# Substitutions in a minibinder against a TetR family regulator

The target is a TetR family transcriptional regulator from Lacticaseibacillus, or possibly one domain of it, and the starting design is a 64-residue minibinder.

Target sequence: MVGISHDTDQRILEQAMNMIRENGEDQLSLRKLARAIGLTTGAFYKHFATKDALLRAVTQLLSQREEAEMAQVLGQITDPEEKLLVMAAEILERFEADPHLMHFLFFNPAARDVLKVEPGQFGFYDQVIQLIKDVLRKRGITIDPQILFIQLWSFIQGYGLLIDSGITSYDPNLVRKTLKDLLEVSND

Starting design: MKLISKEEAERIVREVERAMRRSGTKNEEAFGFLPLLREAAEEGDVPVYKIRFLARLVLLAIER

Predicted complex (target, then binder):
Amino acid sequence: MVGISHDTDQRILEQAMNMIRENGEDQLSLRKLARAIGLTTGAFYKHFATKDALLRAVTQLLSQREEAEMAQVLGQITDPEEKLLVMAAEILERFEADPHLMHFLFFNPAARDVLKVEPGQFGFYDQVIQLIKDVLRKRGITIDPQILFIQLWSFIQGYGLLIDSGITSYDPNLVRKTLKDLLEVSND
Amino acid sequence: MKLISKEEAERIVREVERAMRRSGTKNEEAFGFLPLLREAAEEGDVPVYKIRFLARLVLLAIER
Repeated sequence: MVGISHDTDQRILEQAMNMIRENGEDQLSLRKLARAIGLTTGAFYKHFATKDALLRAVTQLLSQREEAEMAQVLGQITDPEEKLLVMAAEILERFEADPHLMHFLFFNPAARDVLKVEPGQFGFYDQVIQLIKDVLRKRGITIDPQILFIQLWSFIQGYGLLIDSGITSYDPNLVRKTLKDLLEVSND
Repeated sequence: MKLISKEEAERIVREVERAMRRSGTKNEEAFGFLPLLREAAEEGDVPVYKIRFLARLVLLAIER
């Protein structure tokens, strides 16, 4: 059944994202959020009992949206290495454009648990790990895809923070060289 | 976060379309990315980075 209580949950999540985008996660107040969407505090807690539950739901929604939007772009690309580079470019450009939301996506409790969760819980994670498997298969490299995922994820997070802080700017050549170097070492 | 007006986004689309026609490209990726750029522009008031990102994908595909 489409359009049942999902509408209220969706409105709560959208408002939470807007408040995070504008002021950061640290300023997010459940009471202000409930008021902004016209709910009493009691009614709000029927939808999300804790701030942690809300933040996990926001993270899942953003992951699903990122996966869906990226799938349209990636569907136009054949080479899985180029798919990874396009994904990295989008993420790193967003660190400049949308820093509060990107800080949230990378550093909230659900994001820190992304490596510990079962497949299917975060669509974006599943999308990246599948691309890594495709790259490894194409190159004939037989390492655990999780190793390359951790290496790339760590690089993107760190580089994104440097970009966000103004220490450096996005350089697609650096990203391409990093991926190439990691694949060359893994092939040994 | 900087937003781009629908009018300015559509101007960017027309510039990209002109570049694509001048290139004579047959690269299927360019033809695949262009509708995504058009859709984003039609929404109006979208983030500047989204329009720039999609436009860059088309232009890079033209060059290959």

The binder's third helix lays Y49, F53 and L57 against a helical stretch of the target from V86 to A97, and its R56 forms a salt bridge with target E93. From the second helix, F33 and L36 cover target Q72, V73, Q76 and I77, while the binder's M1 rests on target R21 and D98.

All structures and binding effects here are computed, not measured in a laboratory. Each trial is compared with the baseline, the best design up to that point. Substituted positions always belong to the binder.

## Trial 1

Basically, E to L at position 29 pushes predicted binding downward. This second-helix glutamate only grazes target Q76, I77 and T78. Leucine settles against Q76 and I77 but cannot hydrogen bond through its side chain, and binder R64 now lies near the like-charged target R176. Either may outweigh the added packing, and E29 stays.

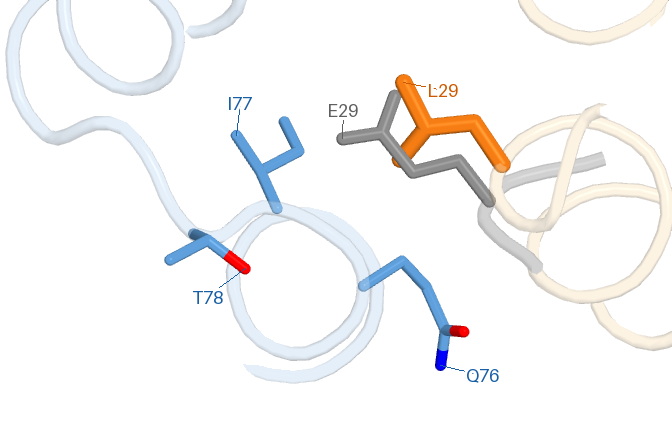
E to L at position 29 near target Q76, I77 and T78, with the old side chain gray, the new one orange and target residues blue. Here and below, any dashes link polar atoms that lie close in one sampled model; only those that persist from model to model count as bonds in the text.

## Trial 2

As long as F to L at position 33 is included, the binder is expected to outbind the baseline. Phenylalanine covers target V73, Q76 and I77, whereas leucine keeps only Q76. However, binder E29 now packs against I77 and hydrogen bonds to T78, including its backbone. The smaller side chain may let E29 reach this target loop. The variant becomes the baseline.

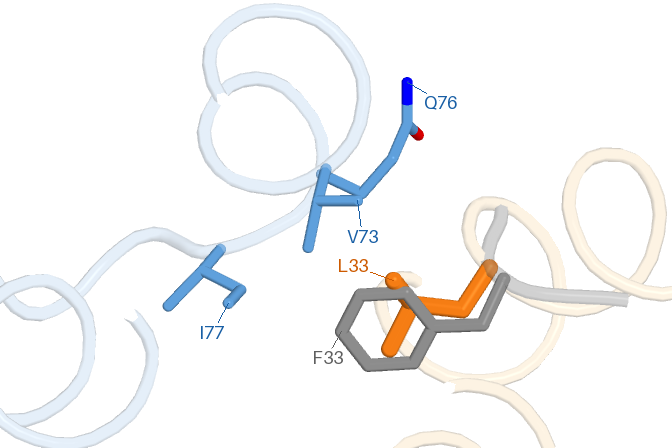
F to L at position 33, with target V73, Q76 and I77.

## Trial 3

The variant with E to F at position 29 is predicted to bind far worse. No reliable complex emerges, so there are no new contacts to inspect. A phenyl ring cannot replace glutamate's hydrogen bonds to target T78, which suggests, along with the leucine result, that this position needs a polar group. It is dropped.

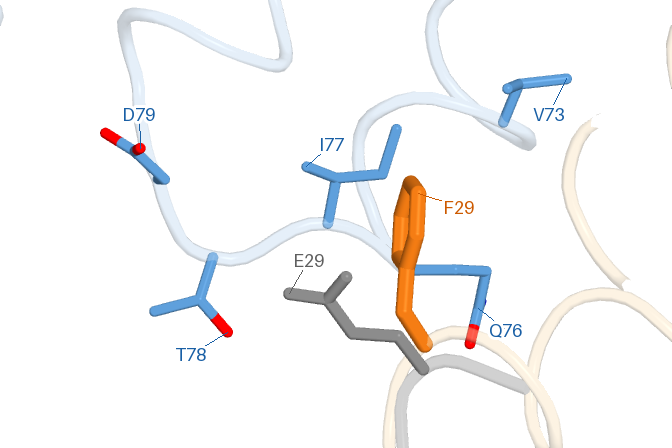
E to F at position 29, laid onto the baseline pose, with target Q76, I77 and T78.

## Trial 4

With Y to V at position 49, L to V at 54 and R to Y at 64, the modelled complex forms far less readily, and its arrangement is uncertain. In the baseline, Y49 hydrogen bonds to target R94 and packs against R94 and A97, L54 brushes V73, and the C-terminal R64 pairs with E82. Valine has less reach and tyrosine lacks the charge, but the effects cannot be separated. None is kept.

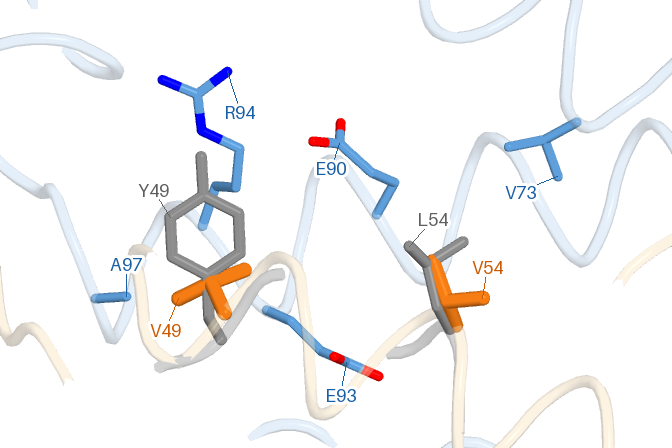
Y to V at position 49 and L to V at 54, laid onto the baseline pose, with target V73, R94 and A97.

## Trial 5

Together, F to R at position 53, R to N at 56 and L to M at 57 push predicted binding sharply downward. R53 forms salt bridges with target E90 and E93 but gives up phenylalanine's packing on V86 and A89. N56 loses the link to E93. M57 reaches V73 and I77 as well as V86, and binder Y49 gains contact with E90. The additions apparently fail to repay the losses, so the baseline stands.

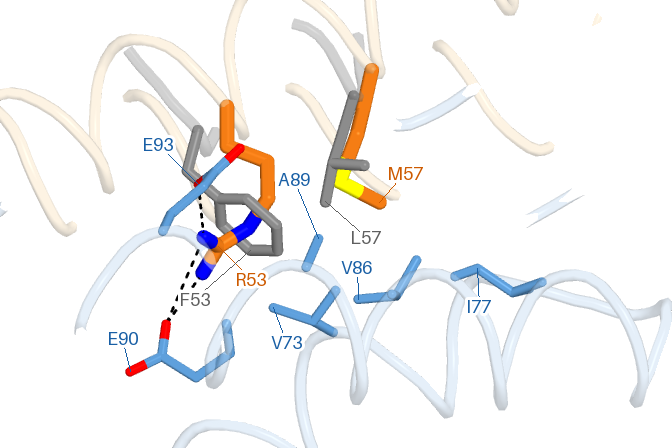
F to R at position 53 and L to M at 57, with target V73, I77, V86, E90 and E93.

## Trial 6

With R to P at position 56, the binder is expected to underperform the baseline by a wide margin, and no dependable pose is found. Proline removes the salt bridge to target E93 and also tends to break helices, so the cause could be the lost charge, a distorted third helix or both. R56 stays.

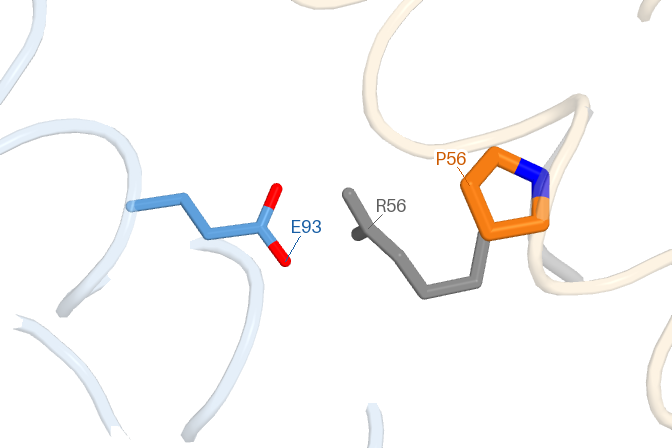
R to P at position 56, laid onto the baseline pose, with target E93.

## Trial 7

The variant with R to L at position 64 binds far worse in the prediction and has no well-defined placement. Leucine cannot maintain arginine's salt bridge with target E82. Since this substitution comes alone, it suggests that the charge pair matters even at the very end of the chain. R64 is retained.

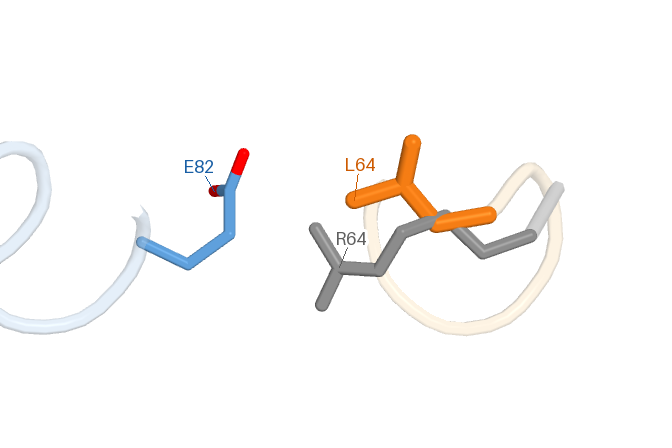
R to L at position 64, laid onto the baseline pose, with target E82.

## Trial 8

Upon changing F to V at position 53, the complex is predicted to form much less readily, with no trustworthy pose. Phenylalanine spans target V86, A89 and E90. Valine is also hydrophobic, but is probably too short to cover that surface, and is discarded.

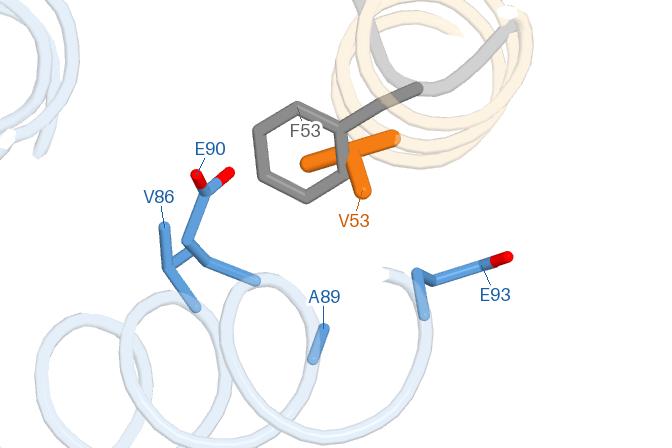
F to V at position 53, with target V86, A89 and E90.

## Trial 9

Combining G to S at position 32, F to K at 53 and L to A at 57 drives computed binding steeply downward and leaves the pose unresolved. G32 only skims target Q76, while F53 and L57 both press on V86. Lysine and alanine plausibly weaken this hydrophobic cover, though no single substitution can be blamed. The baseline is unchanged.

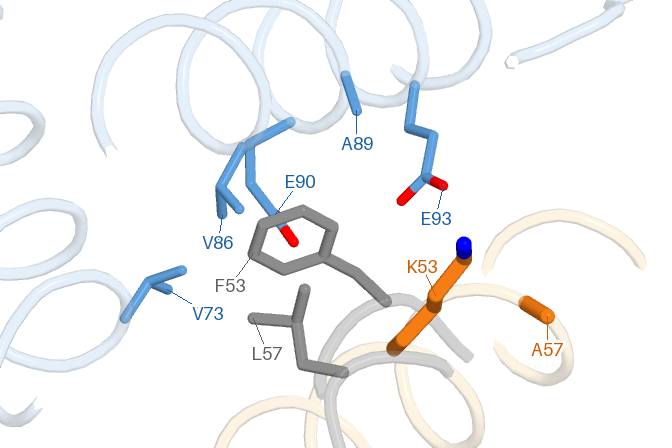
F to K at position 53 and L to A at 57, with target V86, A89 and E90.

## Trial 10

As long as E to P at position 28, E to K at 43 and D to N at 45 are included, the binder should outbind the baseline, according to the prediction. None of these positions, two in the second helix and one in the following loop, touches the target steadily before or after, so contacts do not explain the gain. Less negative charge may suit the glutamate-rich site, or proline may steady the start of the helix. All three carry forward into the new baseline.

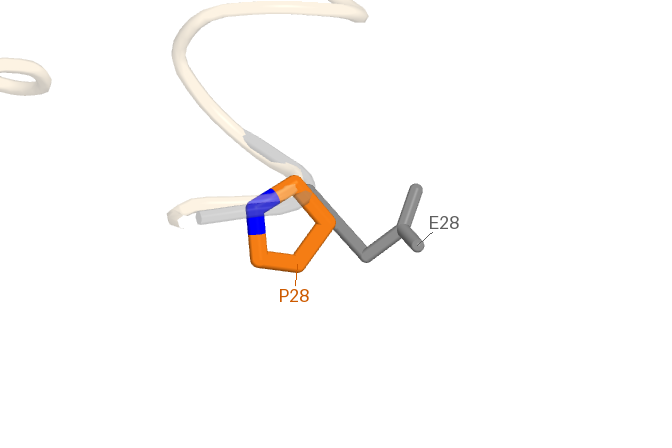
E to P at position 28, with no target residue close enough to be drawn.

## Trial 11

The variant with M to Q at position 1, L to R at 33 and L to T at 36 is predicted to bind far worse, without a credible pose. Three hydrophobic side chains become polar or charged at once: M1 on target R21 and D98, L33 on Q76, and L36 on Q72 and V73. Lost packing is a likely cause, though each share is unknown. All are dropped.

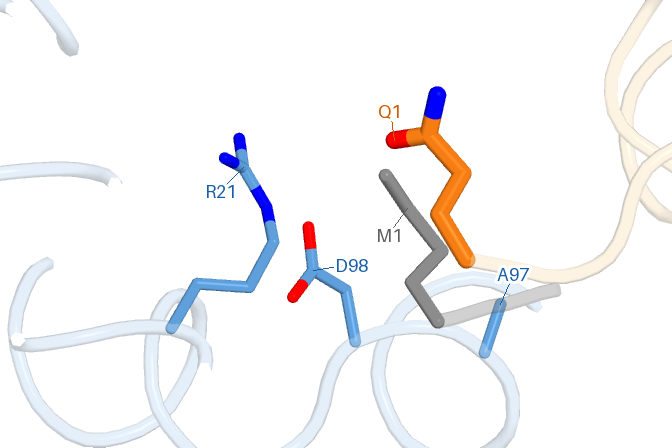
M to Q at position 1, with target R21, A97 and D98.

## Trial 12

Upon changing E to D at position 29, the modelled complex forms about as readily. Aspartate keeps the packing on target I77 and the hydrogen bond to the T78 backbone, and adds another bond to T78. A carboxylate seems to serve at either length. With no clear gain, E29 stays.

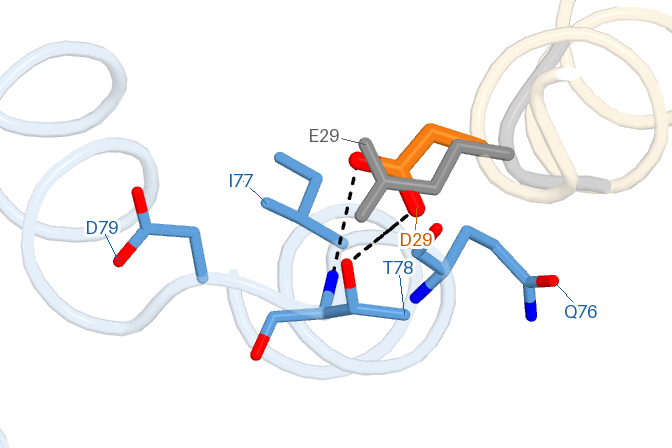
E to D at position 29, with target Q76, I77, T78 and D79.

## Trial 13

As a set, L to R at position 33, F to I at 53 and L to F at 57 push predicted binding far downward, and the binder cannot be placed reliably. Arginine puts a charge where leucine meets target Q76. Moving the ring from 53 to 57 keeps both positions hydrophobic but probably spoils their fit around V86. The effects are entangled, and none is kept.

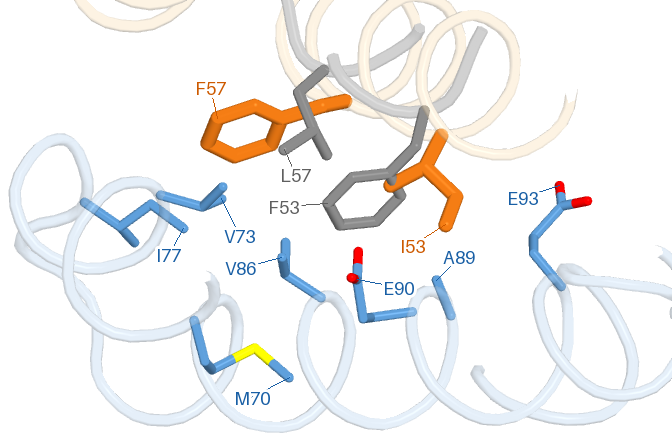
F to I at position 53 and L to F at 57, with target V86, A89 and E90.

## Trial 14

With F to Y at position 53, the binder is expected to fall far behind the baseline. Tyrosine still packs against target A89 and E90, but trades packing on V86 for a hydrogen bond to its backbone. The hydroxyl may be costly to bury or may shift the ring. Even this small addition is poorly tolerated, so F53 stays.

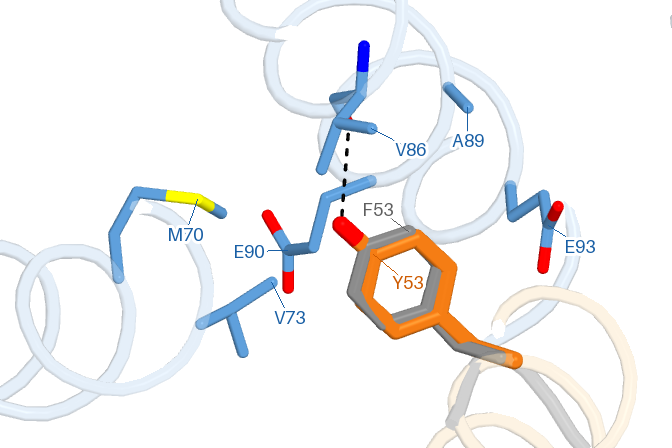
F to Y at position 53, with target V86, A89 and E90.

## Trial 15

The variant with P to R at position 35 is predicted to bind about as well. This second-helix proline has no lasting target contact. Arginine just reaches target Q76, and binder L36 now packs there too, but these additions seem too marginal to matter. The baseline holds.

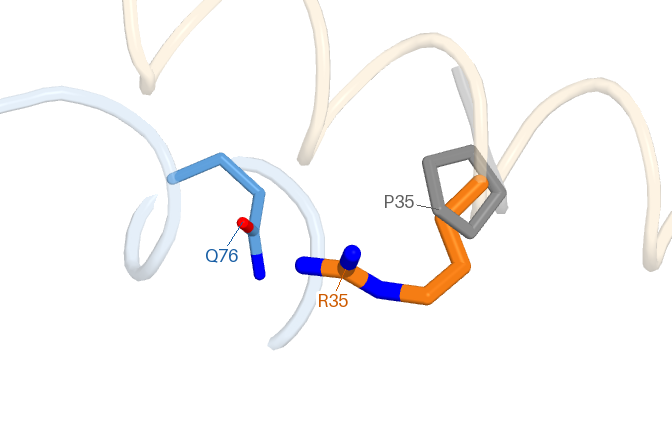
P to R at position 35, with target Q76.

## Trial 16

With L to I at position 33, E to M at 39 and Y to K at 49, the computed complex forms far less readily and lacks a settled pose. Isoleucine changes the shape presented to target Q76, and methionine replaces a glutamate that hardly reaches Q72. Lysine removes the ring lying on R94 and A97 and could repel R94, making it a plausible but unproven culprit. None carries forward.

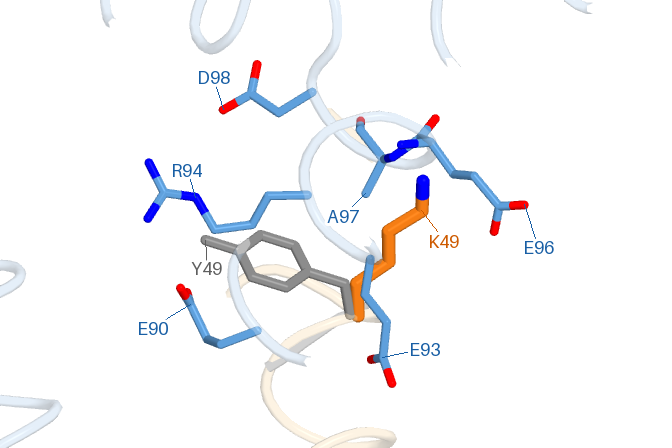
Y to K at position 49, laid onto the baseline pose, with target R94 and A97.

## Trial 17

Basically, E to D at position 29, A to Y at 40 and E to A at 63 leave predicted binding about where it is. D29 again keeps the hold on target I77 and T78 with an extra hydrogen bond, and binder L36 gains packing on Q76. Positions 40 and 63 make no stable target contact in either form, which may explain their tolerance. The baseline remains.

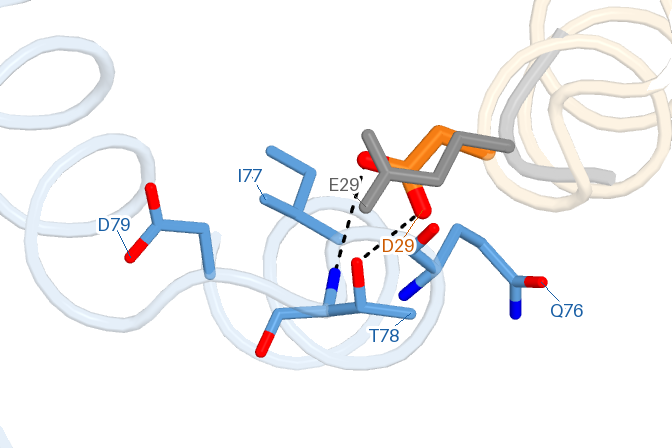
E to D at position 29, with target Q76, I77, T78 and D79.

## The final design

The best design is the one from trial 10, carrying F to L at position 33, E to P at 28, E to K at 43 and D to N at 45. It is predicted to bind far better than the start, with a confidently modelled interface.

Final design: MKLISKEEAERIVREVERAMRRSGTKNPEAFGLLPLLREAAEKGNVPVYKIRFLARLVLLAIER

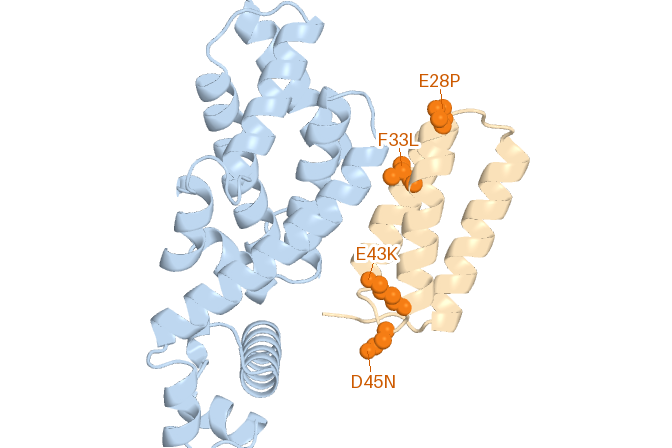
The whole final complex, with the target pale blue, the binder pale orange and side chains that differ from the start as orange spheres.

## What this target wants from a binder

The predictions favor phenylalanine at binder position 53, lying across target V86, A89 and E90. Neither valine nor tyrosine replaces it. They also favor leucine over phenylalanine at 33, and a carboxylate at 29 to hydrogen bond with target T78.

Positive side chains meet the target's glutamates in the final model: binder K50 with E69, R56 with E93 and R64 with E82. The evidence is clearest for R64, and K50 is untested. Binder M1, L36, Y49 and L57 supply further packing and look worth keeping, although they are only ever changed in combinations.

The predictions argue against hydrophobic residues at 29, proline at 56, loss of the charge at 64 and any of the tested replacements at 53. Extra contacts alone do not ensure better predicted binding, while positions away from the interface can still offer gains.